# Molecular recognition at a loop-rich site on L-dopachrome isomerase

A site built mostly from loops presents a mixed chemical problem. On L-dopachrome isomerase from flowering plants (Mesangiospermae), nonpolar side chains lie among charged groups and exposed backbone, and a binder must cover the former without stranding the latter. The binder here is a helical miniprotein of 74 residues. All structures and binding outcomes described are computed predictions, not experimental measurements.

Target sequence: MPTLNLFTNLPVDTVVASDILRDATKAVAKIIGKPESYVMILLNGGVPIAFAGTEEPAAYGELISIGGLGPSVNGKLSSTIAEILQTKLYIDSSRFYIKFYDVQRSFFGFNGSTF

Starting binder: DPSIRYLRKGAKMLKKFAKQPEPLTSQQLLYANWVAKRFAKYRGVPADRNFNEKTTKEDIEEFVKEMEEFLKKQ

A model of the two together, with the target as the first chain:
Amino acid sequence: MPTLNLFTNLPVDTVVASDILRDATKAVAKIIGKPESYVMILLNGGVPIAFAGTEEPAAYGELISIGGLGPSVNGKLSSTIAEILQTKLYIDSSRFYIKFYDVQRSFFGFNGSTF
Amino acid sequence: DPSIRYLRKGAKMLKKFAKQPEPLTSQQLLYANWVAKRFAKYRGVPADRNFNEKTTKEDIEEFVKEMEEFLKKQ
């Protein structure tokens, strides 16, 4: 159920996209402490982004989880995801925003129901 | 000018790609094309670069020199 939705204005090669999806899945599962089988990662390349008045390389992320979030975990997620984007896409961490959402089971649908 | 600063950062990154021991990757070529489009836009001309799988590190280095020469006049 941890869901990471990533957006960037850079184009992303299909091979590198697969690498990012795999690395992000492992990192999110490990840091939050949930099985990889519950993790979903979305990667959206080529999305127009302006940050600080420029369209230079940037990214935005949203991470939704049923619990398992907090200041320490969120900081680790922020830094780890930023490192993945820096090493794989050459996006500077100072041009990456990520927001964290802690949600209740009844507000998260799966398999025709809620959690 | 923030555009000049980011073009210089792009040129520095491409210079690093040209000096790496590994072959240029597909993602690095996509990044190089993205930088080339921004550089053309800044100069007010149509994009005229197409880096692809046949692109050599020397091609990238030549483009970086072109950028650096232009940016010194700014």

The binder's first helix presents Y6, M13 and F17 to the target, and its second presents S26, Q27, Q28, L30, Y31, W34 and R38. Each trial mutates the parent sequence, meaning the best design so far, and is judged against it.

1. Y6->F, in the first helix, ranks better. The tyrosine lies against the target's T54 and E56 and hydrogen-bonds to its R95. Phenylalanine gives up that bond and rests on E56 and P57, while the binder's P2 reaches target T54 and its W34 reaches target P11. The new packing apparently outweighs the lost bond, and F6 is carried forward.

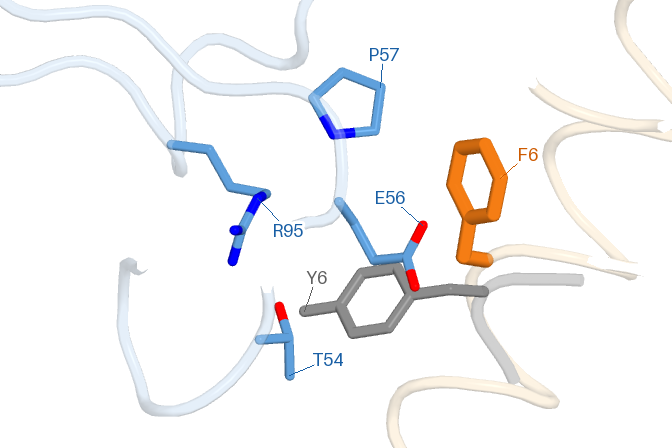
Y6->F beside target T54, E56, P57 and R95, with the old side chain in gray, the new one in orange and target residues in blue. The close-ups each come from a single predicted structure, whose polar contacts are dashed; the text counts only contacts that most of the models share.

2. S3->T, G10->A, W34->K and K57->P together underperform in silico. In the second helix, tryptophan covers the target's N9, L10, P11 and P57. Lysine keeps L10 and P57 and bonds to the backbone of E55, but leaves N9 and P11. The new T3 hydrogen-bonds to target E56, and binder positions 10 and 57 make no lasting contact. Losing the broad ring is a plausible cost, though it is not isolated here.

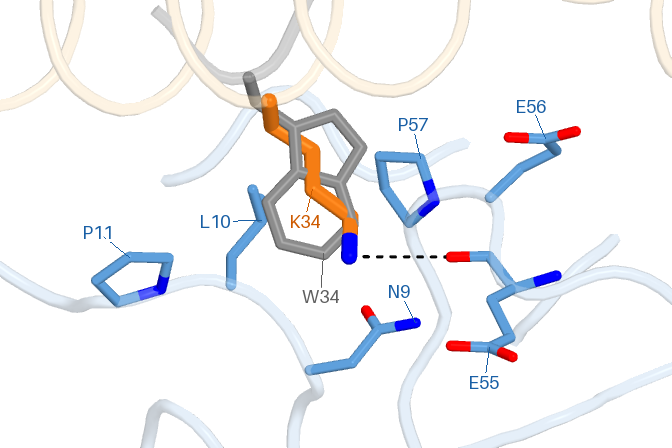
W34->K with target N9, L10, P11, E55, E56 and P57.

3. With L30->E, the modelled interaction gets much weaker. This second-helix leucine sits against the target's P11 and D13, whereas glutamate only grazes P11. The binder's S26 trades packing against D13 for a hydrogen bond to it. The likely penalty is lost nonpolar cover, compounded by placing a carboxylate near an aspartate.

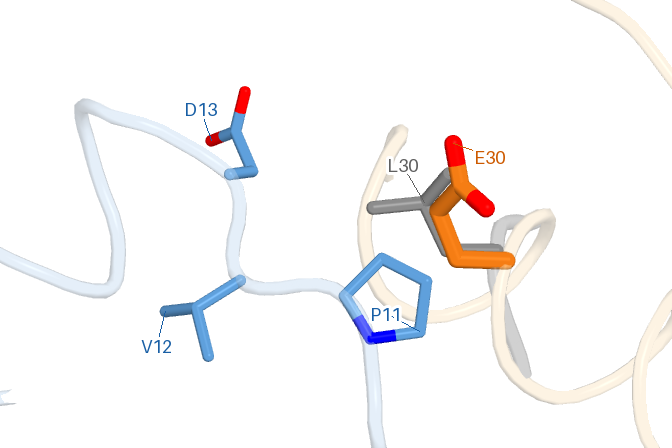
L30->E with target P11, V12 and D13.

4. The pair S3->T and W34->Y outperforms the parent sequence in silico. Tyrosine keeps an aromatic face against the target's N9, L10 and P57, exchanges P11 for E56, and adds hydrogen bonds to N9 and the E55 backbone. T3 merely brushes target T54. A ring with a polar tip seems well matched to this mixed surface, although the two mutations share the credit. Both are kept.

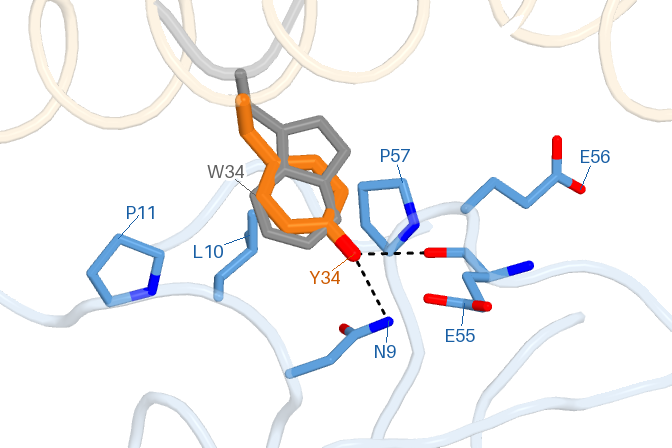
W34->Y with target N9, L10, P11, E55, E56 and P57.

5. Combining M13->Q, Y42->K, A47->Q and F70->W makes the modelled interaction stronger. Only position 13, in the first helix, touches the target, and glutamine lies against Y90 as methionine does. Elsewhere, the binder's T3 gains a hydrogen bond to target T54 and contact with E56, and its S26 bonds to target D13. These gains cannot be assigned to any one mutation, and all four pass into the parent sequence.

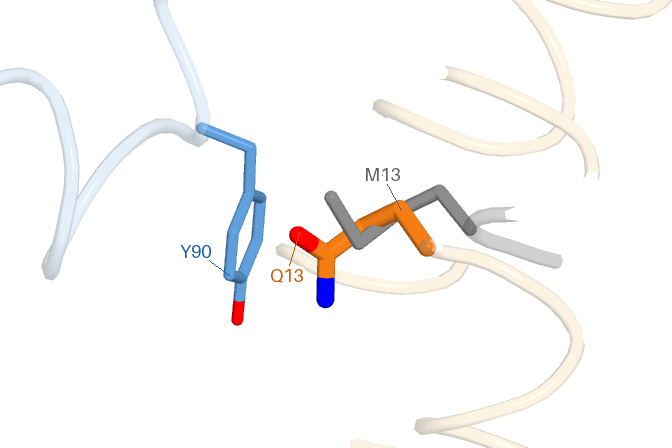
M13->Q beside target Y90.

6. A variant with N33->I and R38->E is predicted to bind far more weakly. Both lie in the second helix, where position 33 has no stable target contact. R38 lies along the target's E55 and E56 and forms a salt bridge with E56, so glutamate substitutes repulsion for attraction. The hydrogen bonds from binder T3 to target T54 and from binder S26 to target D13 also disappear. Charge reversal is the probable cause.

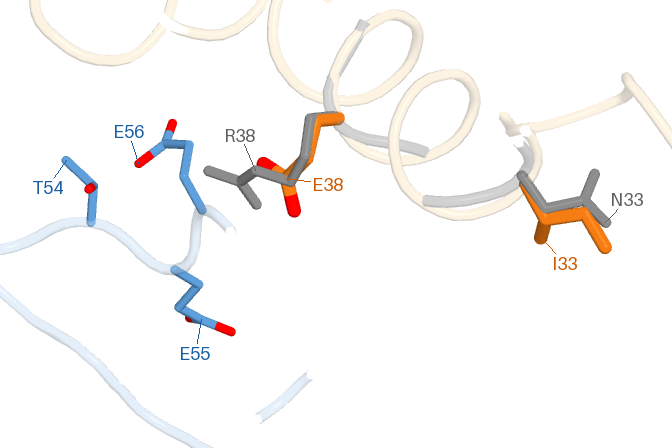
R38->E and N33->I with target T54, E55 and E56.

7. F6->L, Q13->N, Q27->E and Y34->I together rank far worse. The variant cannot be placed reliably on the target, so its contacts are unknown. In the parent sequence, Q27 hydrogen-bonds to the target backbone at P11 and D13 and rests against V16 and L89. Glutamate lacks its amide donor, but the rings at binder positions 6 and 34 are also gone, so the cause remains open.

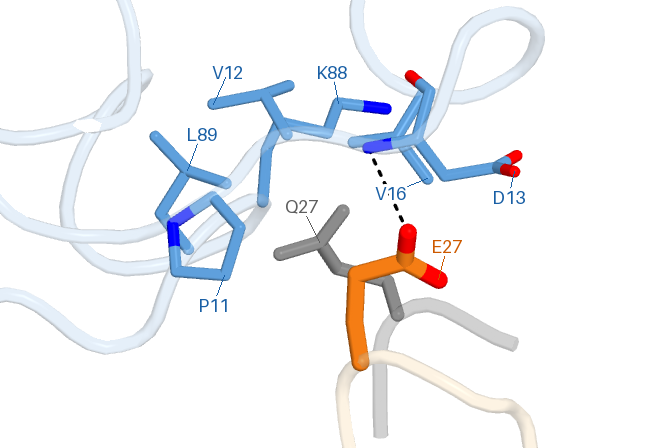
Q27->E with target P11, V12, D13, V16, K88 and L89.

8. The set F6->D, K9->L, Q27->S and R38->A also underperforms heavily in silico. Again no dependable binding geometry emerges. The mutations remove the charges with which binder K9 pairs with target D92 and binder R38 with target E56. They also shorten Q27 and put an acid where F6 meets E56. Any of these could matter.

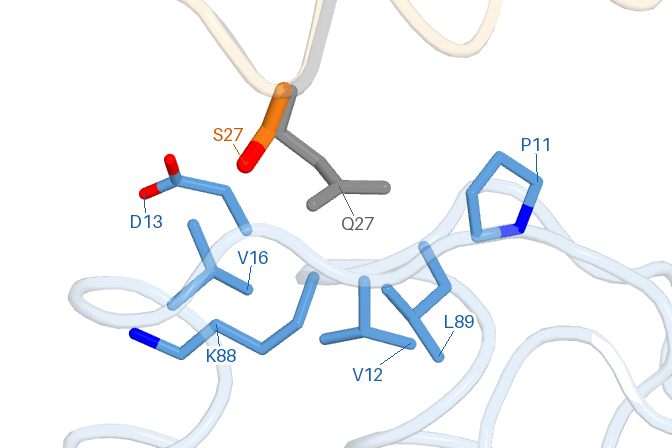
Q27->S, with the variant overlaid on the parent's pose, near target P11, V12, D13, V16, K88 and L89.

9. When F17->I is paired with Y34->R, the modelled interaction becomes much weaker. Isoleucine still meets the target's Y90. Arginine retains P57 but abandons the tyrosine's other partners, bonding instead to the Y90 backbone. The binder shifts, its K9 finding target Q86 while its P2 and T3 lose their hold on target T54. A flexible cation may be unable to seat the helix as the ring does, though I17 may contribute too.

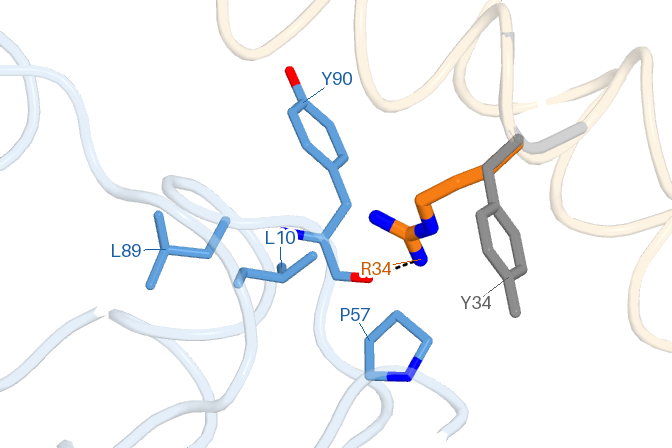
Y34->R, with the old binder overlaid on the new pose, near target L10, P57, L89 and Y90.

10. P21->K ranks about the same. Neither side chain at this binder loop position engages the target consistently, and an added contact between binder Y31 and target L10 brings no clear advantage. The parent sequence keeps its proline.

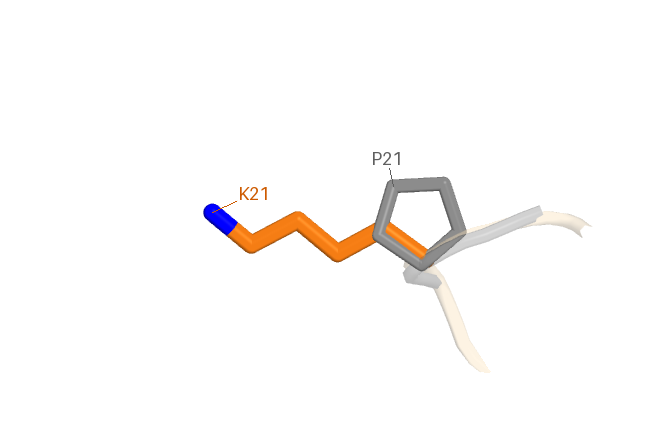
P21->K, with no target residue near enough to be drawn.

11. F6->N is predicted to bind more tightly. The ring's contact with target P57 gives way to a hydrogen bond with E56 and contact with both E56 and R95. The binder's K9 now bonds to target S94, and its Y31 reaches L10 and P57, although T3 releases E56 and S26 packs less against D13. A compact, neutral amide appears to suit these charged neighbours better than either ring tried here. N6 joins the parent sequence.

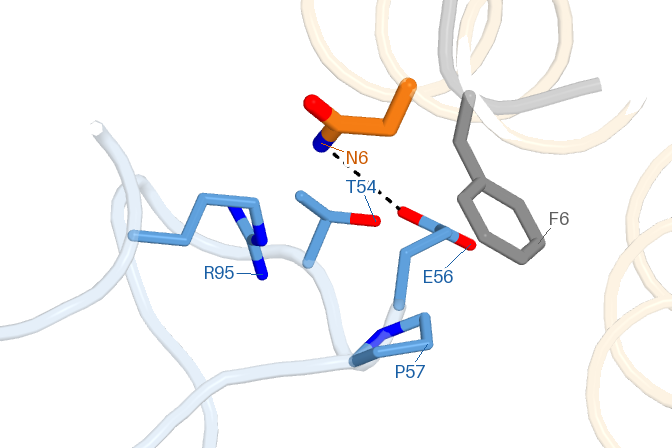
F6->N with target T54, E56, P57 and R95.

12. F17->M ranks worse. Methionine still lies against the target's Y90, but the bond from binder N6 to target E56 is lost, as is the contact of binder Y31 with target P57. A rigid ring against Y90 may steady the first helix better than a flexible chain does.

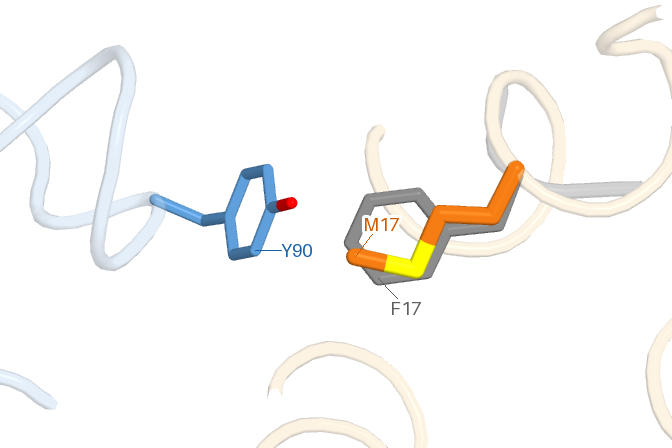
F17->M beside target Y90.

13. With F17->L, the modelled interaction likewise weakens. Leucine keeps the contact with target Y90, yet binder N6 loses its bond to E56 and its contact with R95, and binder K9 no longer bonds to S94. Taken with the methionine result, this suggests that position 17 needs aromatic shape as well as hydrophobicity.

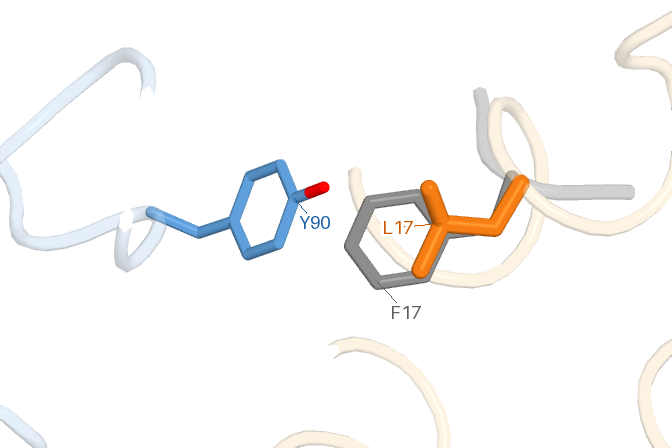
F17->L beside target Y90.

14. T3->A with Y34->E underperforms by a wide margin in silico. Alanine cannot make threonine's hydrogen bond to target T54. Glutamate touches the target's L10 and P11 but makes neither of the tyrosine's hydrogen bonds. The binder's R38 moves its salt bridge from target E56 to E55, and N6 loses its bond to E56. An acid near these glutamates is a likely liability, though T3->A clouds the attribution.

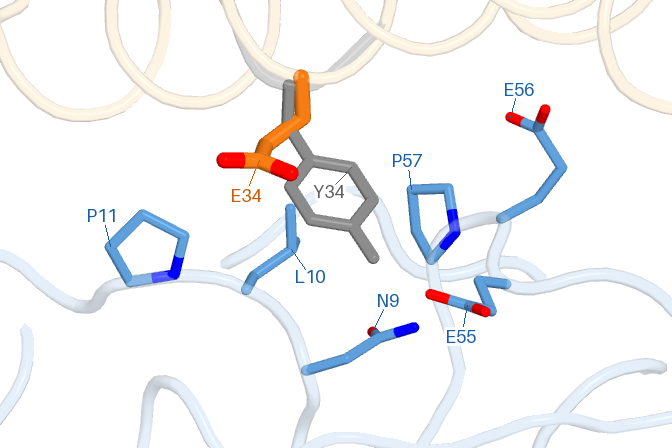
Y34->E with target N9, L10, P11, E55, E56 and P57.

15. Y34->D, alone, is predicted to bind much more weakly. Of the tyrosine's partners, aspartate retains only target L10. The hydrogen bonds from binder N6 and K9 to target E56 and S94 vanish too. This single mutation shows that position 34 matters in its own right, presumably because a short acid neither covers the surface nor complements its charge.

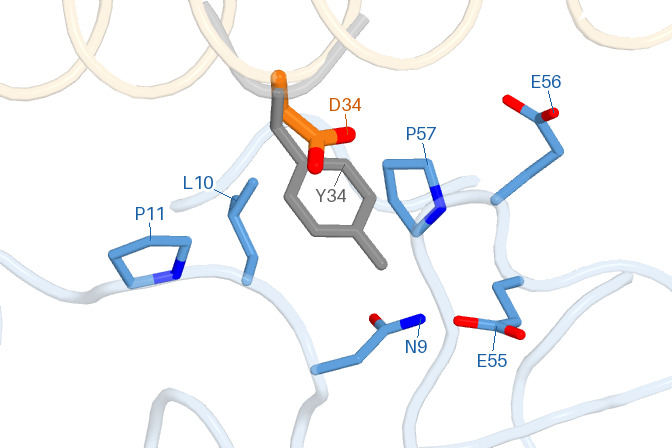
Y34->D with target N9, L10, P11, E55, E56 and P57.

16. F17->I combined with R38->H ranks far worse. Isoleucine stays against target Y90, while histidine, shorter than arginine and mostly neutral, touches E55 but forms no salt bridge with E56. The binder's Q28 loses its hydrogen bond to Y90 and its Y31 leaves P57, and new packing by T3 and S26 does not compensate. Both mutations are plausible contributors.

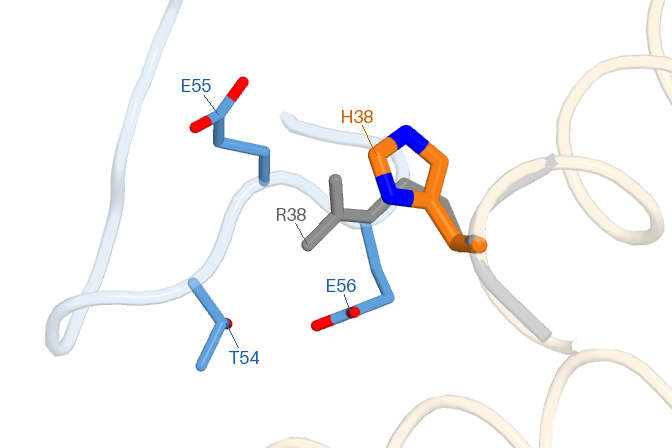
R38->H with target T54, E55 and E56.

17. Q13->R and Y34->F together leave the modelled interaction much weaker. Arginine still rests against target Y90. Phenylalanine preserves the tyrosine's packing but, lacking the hydroxyl, makes no hydrogen bond to target N9 or the E55 backbone. Binder N6 and K9 also lose their bonds to target E56 and S94. The hydroxyl looks important, but an effect of R13 cannot be excluded.

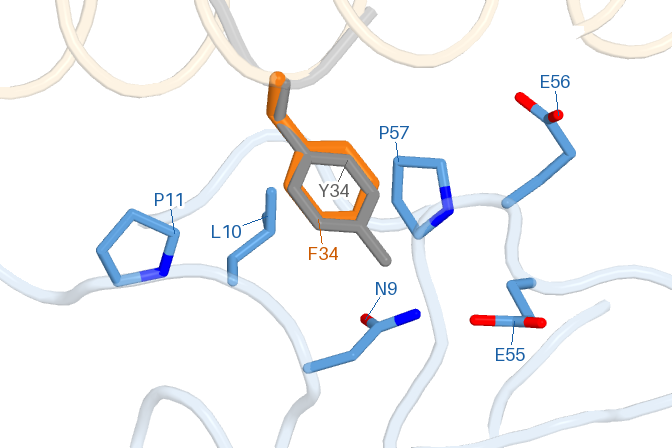
Y34->F with target N9, L10, P11, E55, E56 and P57.

18. A variant carrying N6->F, L24->I, L30->R and R38->E is predicted to bind far more weakly. R30 keeps leucine's contacts with target P11 and D13, and loop position 24 stays clear of the target. F6 restores the less favored ring, and E38 again sets like charges together at target E56. The binder's T3 regains a bond to E56, but its K9 loses S94 and its Y31 loses L10 and P57. Given trials 6 and 11, positions 38 and 6 are the likelier causes, leaving R30 hard to judge.

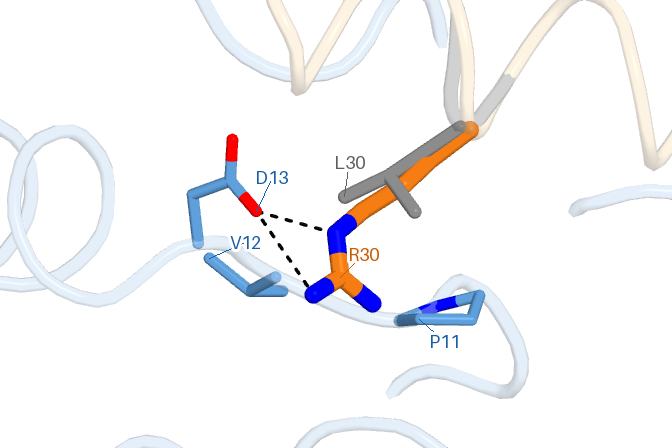
L30->R with target P11, V12 and D13.

The best design overall is that of trial 11, which ranks far better than the starting binder and has a confidently predicted interface. It carries S3->T, Y6->N, M13->Q, W34->Y, Y42->K, A47->Q and F70->W.

Final binder: DPTIRNLRKGAKQLKKFAKQPEPLTSQQLLYANYVAKRFAKKRGVPQDRNFNEKTTKEDIEEFVKEMEEWLKKQ

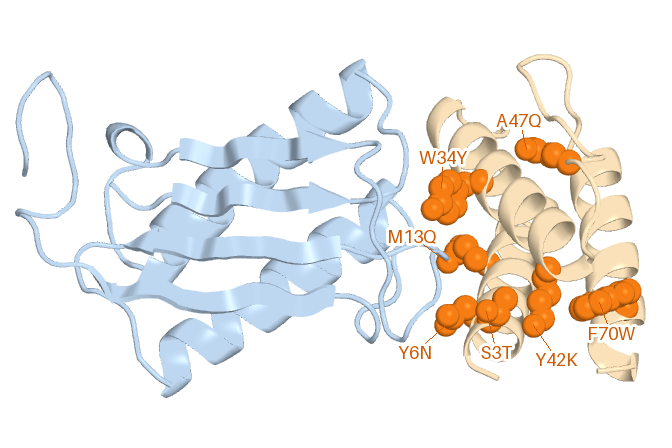
The whole final complex, with the target in pale blue, the binder in pale orange and side chains that differ from the start as orange spheres.

Against this target, the predictions favor a second helix that combines nonpolar cover with well-placed polar groups. Binder position 34 is best served by tyrosine, which spans the target's L10 and P57 and hydrogen-bonds to N9 and the E55 backbone. Position 38 favors arginine to pair with target E56, and position 30 leucine over target P11. The binder's Q27, Q28 and Y31 complete this face, bonding to loop backbone and engaging Y90, though none is tested alone.

On the first helix, the predictions favor phenylalanine at 17 against target Y90 and a small amide at 6 beside target E56 and R95. The binder's T3 and K9 add polar links to target T54, D92 and S94. The changes to avoid are acids at binder positions 30, 34 and 38, which face acidic stretches of the target, and nonaromatic replacements for F17 or Y34.